The target is coenzyme PQQ synthesis protein D (PqqD) from Thermoactinomycetaceae.

Target sequence: MQFSIPEHIQLTEIEGRWVLLDCRANRFFAINKTGAEFLEQVNLCGEIELAIHHISRAYEIPFERAKNDMEQFIRNLSEKELIFGL

Starting minibinder: SNPPFEEKKMTREVVERRVARGEAKEVAEDLYYYIKALLIFLAKSKNPGLRRFYIERLREALELFRKLNPELAEELEKEMEEILAQ

The two are predicted to dock like this:
Amino acid sequence: MQFSIPEHIQLTEIEGRWVLLDCRANRFFAINKTGAEFLEQVNLCGEIELAIHHISRAYEIPFERAKNDMEQFIRNLSEKELIFGL
Amino acid sequence: SNPPFEEKKMTREVVERRVARGEAKEVAEDLYYYIKALLIFLAKSKNPGLRRFYIERLREALELFRKLNPELAEELEKEMEEILAQ
């Protein structure tokens, strides 16, 4: 896995909305379904590029666009200290 | 597509400021999802340190939420009591 999510950062779906909970910092993040699916695919396959291919196929967008979007999402998560290991 | 993610700070200061600015409906929705996420992970967790965080955050959030939606707060408080009784 090229990055990891700390144990106190938890992803769940509640009534159709995706939530990343950070219980240590009194906050959560609302994320969309695409971001949640990407994170699930990274956990399942262990490779970011394969997860990007999944997003590209599932949403019918060019691979290079999916790659740019998901890499920006990863940077945003890292900047907020929601993932480590990059 | 760039997946949006949006940080929701759930501290007393931020919540009370948003209510004072006329955002009571929006912050009540945010508190609701925050509370539901905390309850989900409280119910799953066996880690005493994380459980203490979840409980502390729940009590603070429910106090704030009760001022905005007392009937739903009572339902969420019963859910918490049921989880803690297990």

None of these binders has been made or tested, and all structures and binding effects are predictions.

What happens to binding if we go with E7W+F41L in the binder? It is predicted to get much weaker, so we keep the starting design. Binder E7, on a strand, lies against target R27 and F29 and forms salt bridges with R27 and K80. Binder F41, in helix 2, rests on target Q10, T12 and L21. The mutant cannot be placed reliably on the target, so its contacts are unknown. Losing the charge pairing, shrinking the aromatic side chain, or both could be responsible.

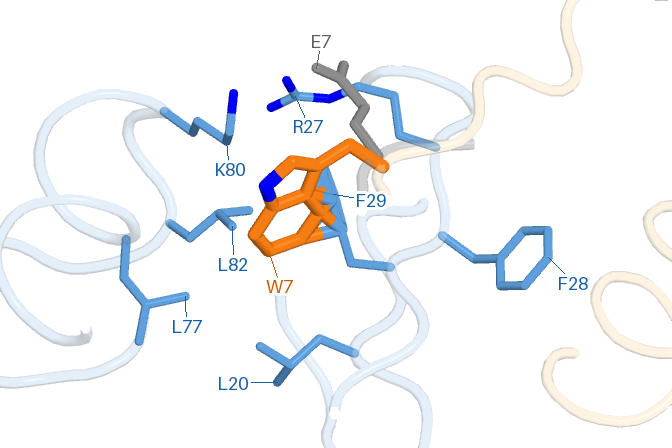
E7W near target R27, F29 and K80, with the old side chain gray, the new one orange and target residues blue. Throughout, dashed lines are the polar contacts of just the one model drawn; some don't hold up in repeat predictions, and the text doesn't count them.

Does K8V+K9S leave binding unchanged? No, predicted binding goes down. Like the lysine before it, binder V8 pairs its backbone with target F28 and leans on that residue. Position 9 only grazes target N26 and R27 in either form. These local contacts explain little, although a hydrogen bond from binder R57 to target N26 disappears elsewhere.

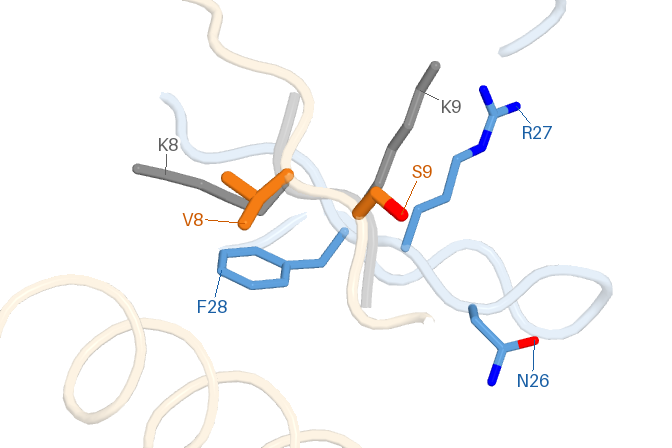
K8V+K9S beside target N26, R27 and F28.

What does S1R+E6W do to binding? It weakens predicted binding. Binder W6 keeps the strand's backbone hydrogen bond with target A30 and adds packing there. At the binder's tip, however, the backbone hydrogen bond from S1 to target D69 is gone, and R1 finds no lasting partner. The added packing may be too little to offset that loss or the change in charge.

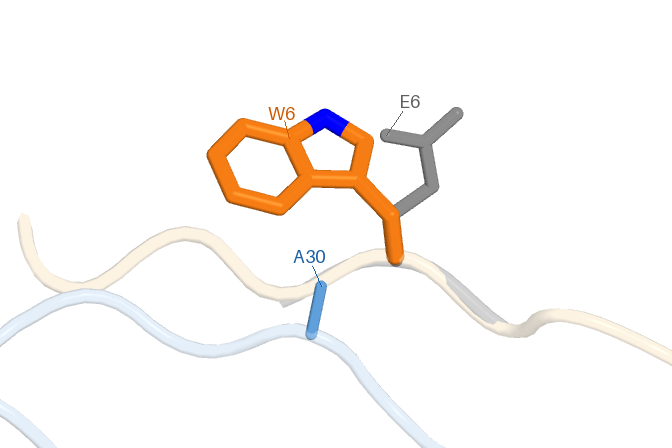
E6W beside target A30.

How would binding shift if the binder took on M10S+L50T? It would be expected to weaken sharply. Binder M10, just past the strand, makes a backbone hydrogen bond with target N26 and nestles against F28, whereas S10 merely brushes N26. In helix 3, binder L50 touches the target's E7 and H8, a contact that threonine fails to hold. Trading these hydrophobic side chains for short polar ones probably loosens both patches.

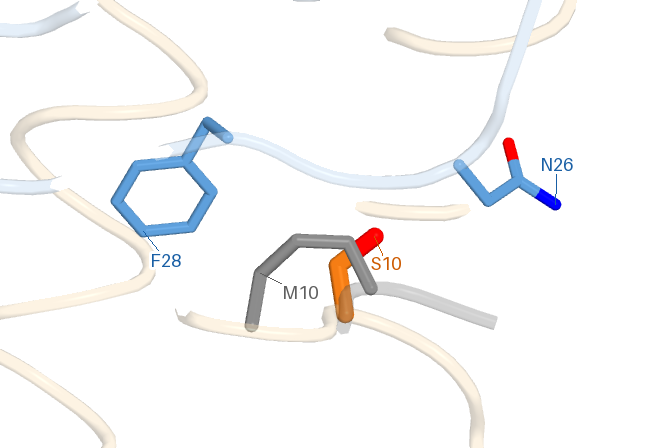
M10S near target N26 and F28.

Suppose E6N+K8R were present. Would this become a poorer binder? Yes, it is predicted to, and the starting design remains the best design so far. Binder N6 and R8 preserve the backbone pairing with target A30 and F28, and R8 still lies against F28. The contacts do not account for the decline.

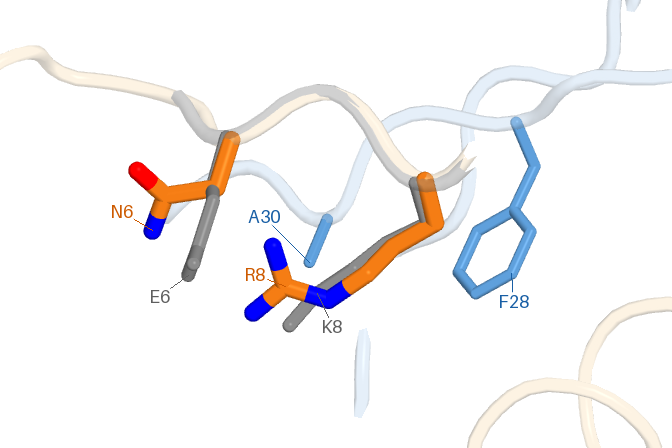
E6N+K8R alongside target F28 and A30.

What happens to binding if we go with P4A+K8H? It is predicted to improve, and this mutant becomes the best design so far. Binder P4 simply rests against target N32, whereas A4 forms backbone hydrogen bonds with it. Alanine has the backbone NH that proline lacks, which plausibly lets the strand pairing extend. Nearby, the backbones of binder S1 and N2 gain hydrogen bonds to target T34 and N32 respectively, and binder P3 settles against T34. Binder H8 keeps the lysine's contacts with target F28. The new contacts cluster around position 4, but neither substitution is tried alone, and both are carried forward.

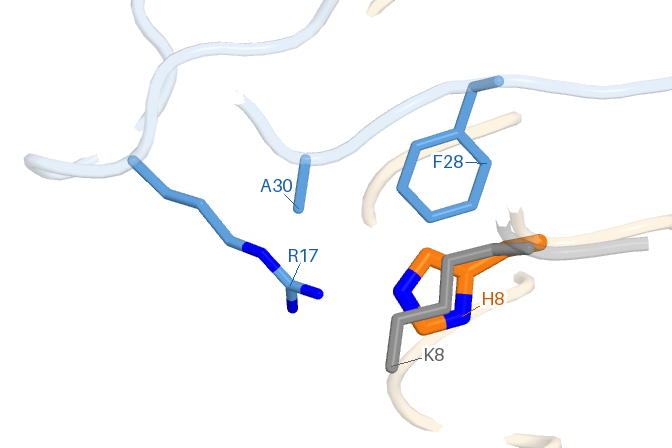
K8H among target R17, F28 and A30.

Does adding A4I+Y32H leave binding unchanged? No, computed binding falls steeply. Binder I4 retains the backbone hydrogen bonds to target N32 and adds packing. In helix 2, binder Y32 touches and hydrogen-bonds to target E15, but the shorter histidine holds no contact. Binder K36 picks up a salt bridge with E15, while binder N47 loses its hydrogen bond to the target's E7. Losing the tyrosine is a plausible cost, though a branched side chain at position 4 may also contribute.

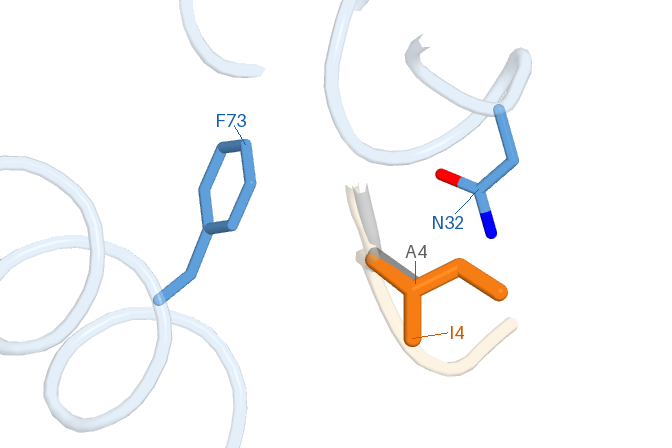
A4I near target N32 and F73.

What does F5M+T11P do to binding? It greatly weakens predicted binding. Binder F5 sits in a largely hydrophobic pocket formed by target F29, I31, F73, N76, L77 and K80. Methionine reaches all of these and L82 too, but a flexible chain may fill the space less well than a flat ring. Binder P11 touches target N26 as threonine does, and N26 exchanges a hydrogen bond with binder E60 for one with binder Y34. The contacts alone do not explain so large a drop.

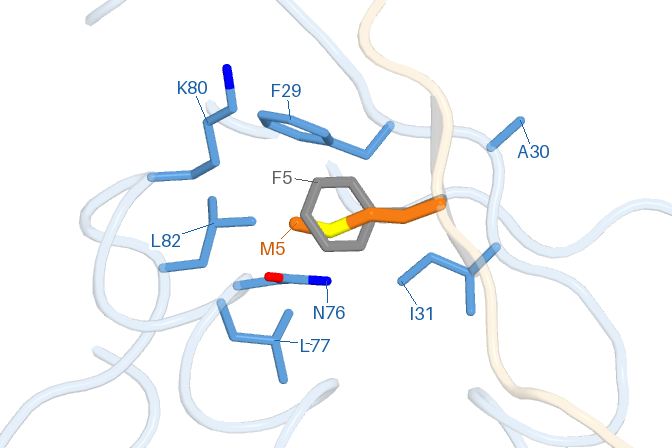
F5M among target F29, I31, N76, L77, K80 and L82.

How would binding shift with F5M+Y34N instead? It would be expected to weaken greatly. Here binder M5 loses touch with target F29 and I31. Binder Y34 spans target L21, N26, R27 and F28, while the small, polar N34 reaches only F28. The salt bridges of binder E7 also vanish. Removing the aromatic rings probably leaves both sites poorly filled.

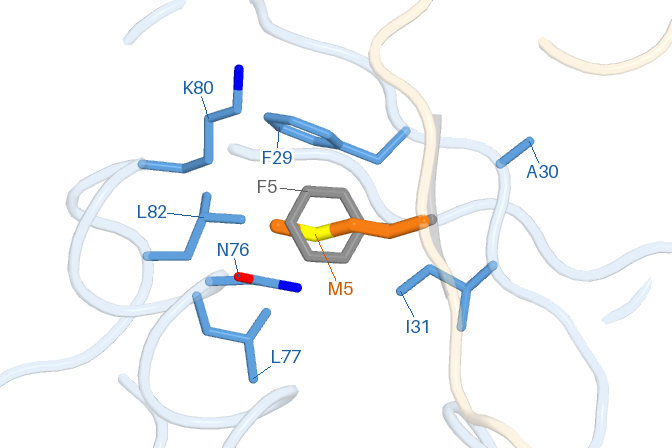
F5M with target F29, A30, I31, L77 and K80.

Suppose M10N+F53Y were present. Would this become a poorer binder? Yes, by prediction, so the best design so far still carries only P4A+K8H. Binder N10 gives up the backbone hydrogen bond with target N26 and scarcely reaches F28. Binder Y53 stays on target C23 and gains a hydrogen bond to N26, but leaves R24. Binder E7 again loses its salt bridges. Together with the M10S mutant, this suggests that short polar residues are poor stand-ins for M10, though neither case isolates the effect.

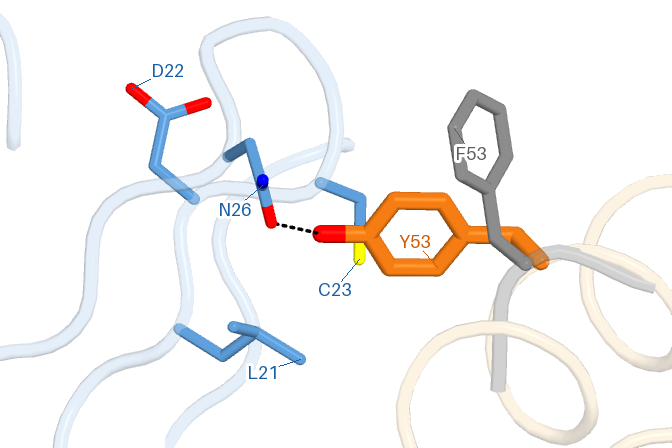
F53Y near target L21, C23 and N26, with the old binder laid onto the new pose.

What happens to binding if we go with T11P+L76F? Predicted binding improves, and both substitutions join the best design so far. Binder P11 stays against target N26. Binder M10 now leans on N26 too, and binder Y34 hydrogen-bonds to it in place of E60, while binder Y33 reaches target V19. Position 76, in the binder's helix 4, has no lasting target contact before or after. Proline may steady the loop, or phenylalanine may adjust the binder's own packing. Since T11P also appears in the much poorer F5M+T11P mutant, F5M now looks the likelier cause of that decline.

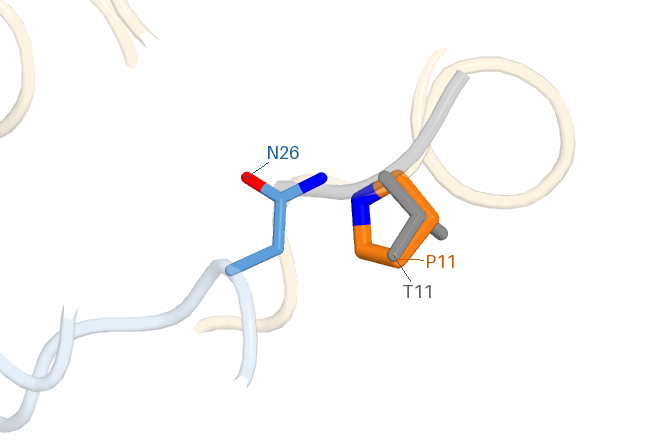
T11P beside target N26.

Does E7Q+A37L leave binding unchanged? No, modelled binding drops a long way. Binder Q7 still lies against target R27 and F29 and hydrogen-bonds to R27, but a neutral amide cannot form the salt bridges with R27 and K80. Binder A37 touches only target L21, whereas leucine also meets I14, V19 and F28, and binder Y33 loses contact with V19. Lost charge pairing and crowding beneath helix 2 are both plausible causes.

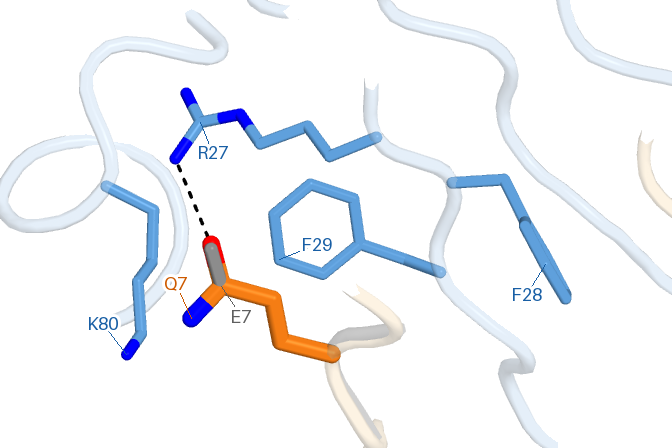
E7Q near target R27, F29 and K80.

What does Y33Q+Y34F do to binding? It weakens predicted binding. Binder Y33 covers target I14, R17, V19 and F28, of which glutamine keeps only F28. Binder F34 preserves the ring's packing but has no hydroxyl to bond with target N26. Reduced coverage of the target's sheet and the missing hydrogen bond may each contribute.

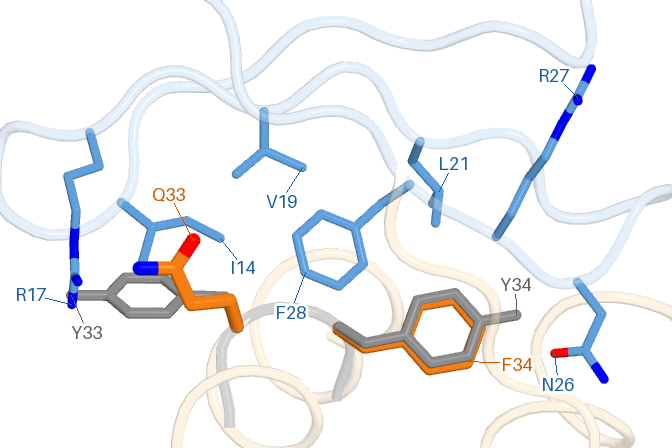
Y33Q+Y34F with target I14, R17, V19, L21, N26 and F28.

How would binding shift if the binder took on A37I+R57S? It would be expected to weaken severely. Like leucine, binder I37 reaches target I14, V19 and F28 as well as L21, perhaps crowding a spot that suits alanine. In helix 3, binder R57 hydrogen-bonds to the backbone of target C23 and R24, whereas the much shorter serine bonds only to N26. Releasing that stretch of target backbone could matter as much as the added bulk.

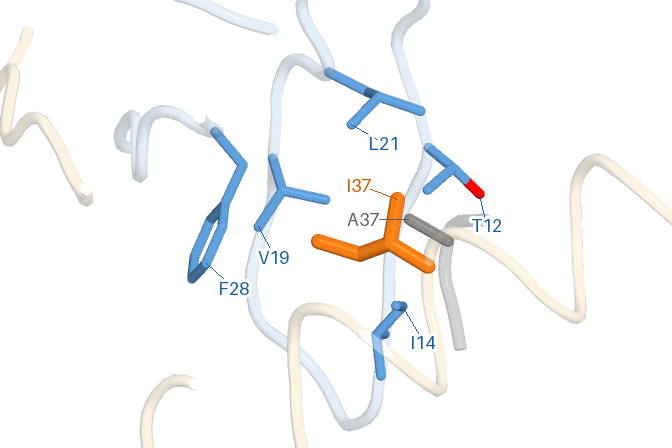
A37I among target T12, I14, V19, L21 and F28.

Suppose S1N+F53W were present. Would this become a poorer binder? Yes, a poorer one is predicted. In the best design so far, S1 only skims target T34, Y59 and R65, and N1 makes no stable contact. Binder W53 rests on target C23 and R24 just as phenylalanine does, and binder E29 even gains a salt bridge with target R17. The contacts offer no clear reason for the loss.

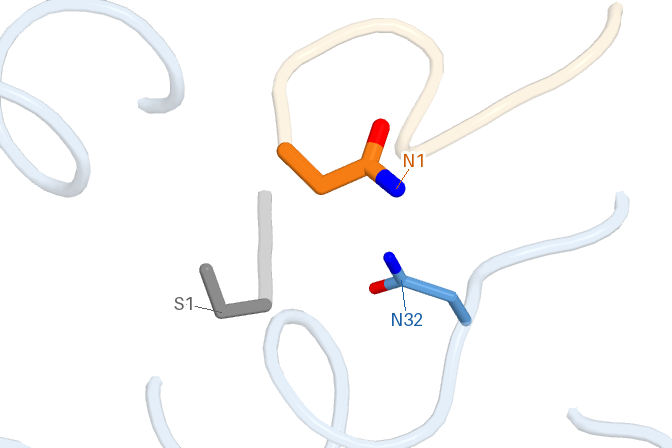
S1N near target N32, with the old binder laid onto the new pose.

What happens to binding if we go with K36L+Y54K? It is predicted to get weaker, and the mutant is set aside. Binder position 36 touches target I14 with either side chain. Binder Y54 lies against target L21 and C23, but lysine keeps only C23. Replacing a ring with a charge beside hydrophobic L21 may be unfavorable, although contacts also shift elsewhere and K36L could share the cost.

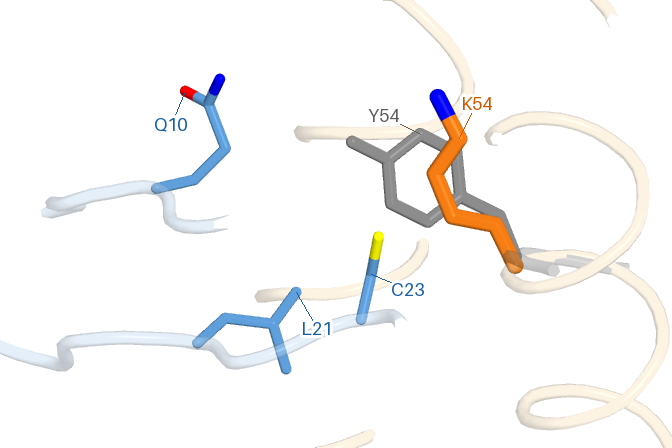
Y54K near target Q10, L21 and C23.

The best design overall carries P4A+K8H+T11P+L76F. Its interface is modelled with confidence, and it is predicted to bind far better than the starting design.

Final sequence: SNPAFEEHKMPREVVERRVARGEAKEVAEDLYYYIKALLIFLAKSKNPGLRRFYIERLREALELFRKLNPELAEEFEKEMEEILAQ

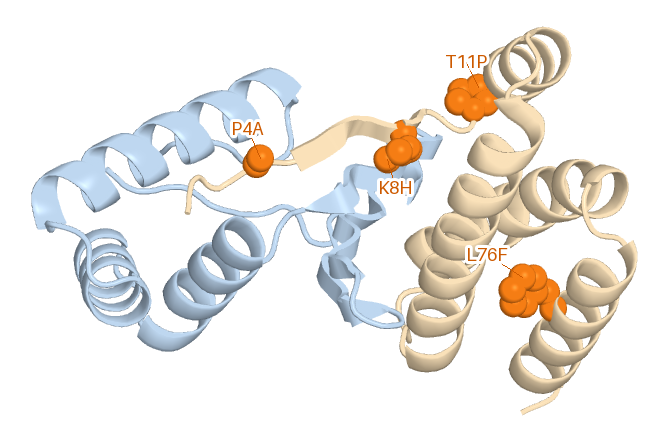
The final complex, with the target pale blue, the binder pale orange and side chains that differ from the start as orange spheres.

The predictions favor a binder that pairs a strand with the edge of PqqD's sheet and lays helices across its face. The backbones of binder positions 4, 6, 8 and 10 pair with target N32, A30, F28 and N26. Along this stretch, the preferred binder has a small residue with a free NH at 4, an aromatic ring at 5 for the pocket around target F29 and F73, and an acid at 7 for target R27 and K80. It continues with histidine at 8, a long hydrophobic side chain at 10 and proline at 11.

On the binder's helices, the predictions favor tyrosines at 32, 33 and 34, which cover the sheet and supply hydrogen bonds to target E15 and N26. They also favor alanine at 37, hydrophobic or aromatic residues at 41, 50, 53 and 54, and arginine at 57 to reach the backbone of target C23 and R24.

Because the substitutions come in pairs, each single preference is an inference. On that footing, the binder changes to avoid are removing the charge at 7, replacing interface rings with flexible or small polar side chains, shortening 10, 50 or 57, and enlarging 37, even where the substitution adds contacts.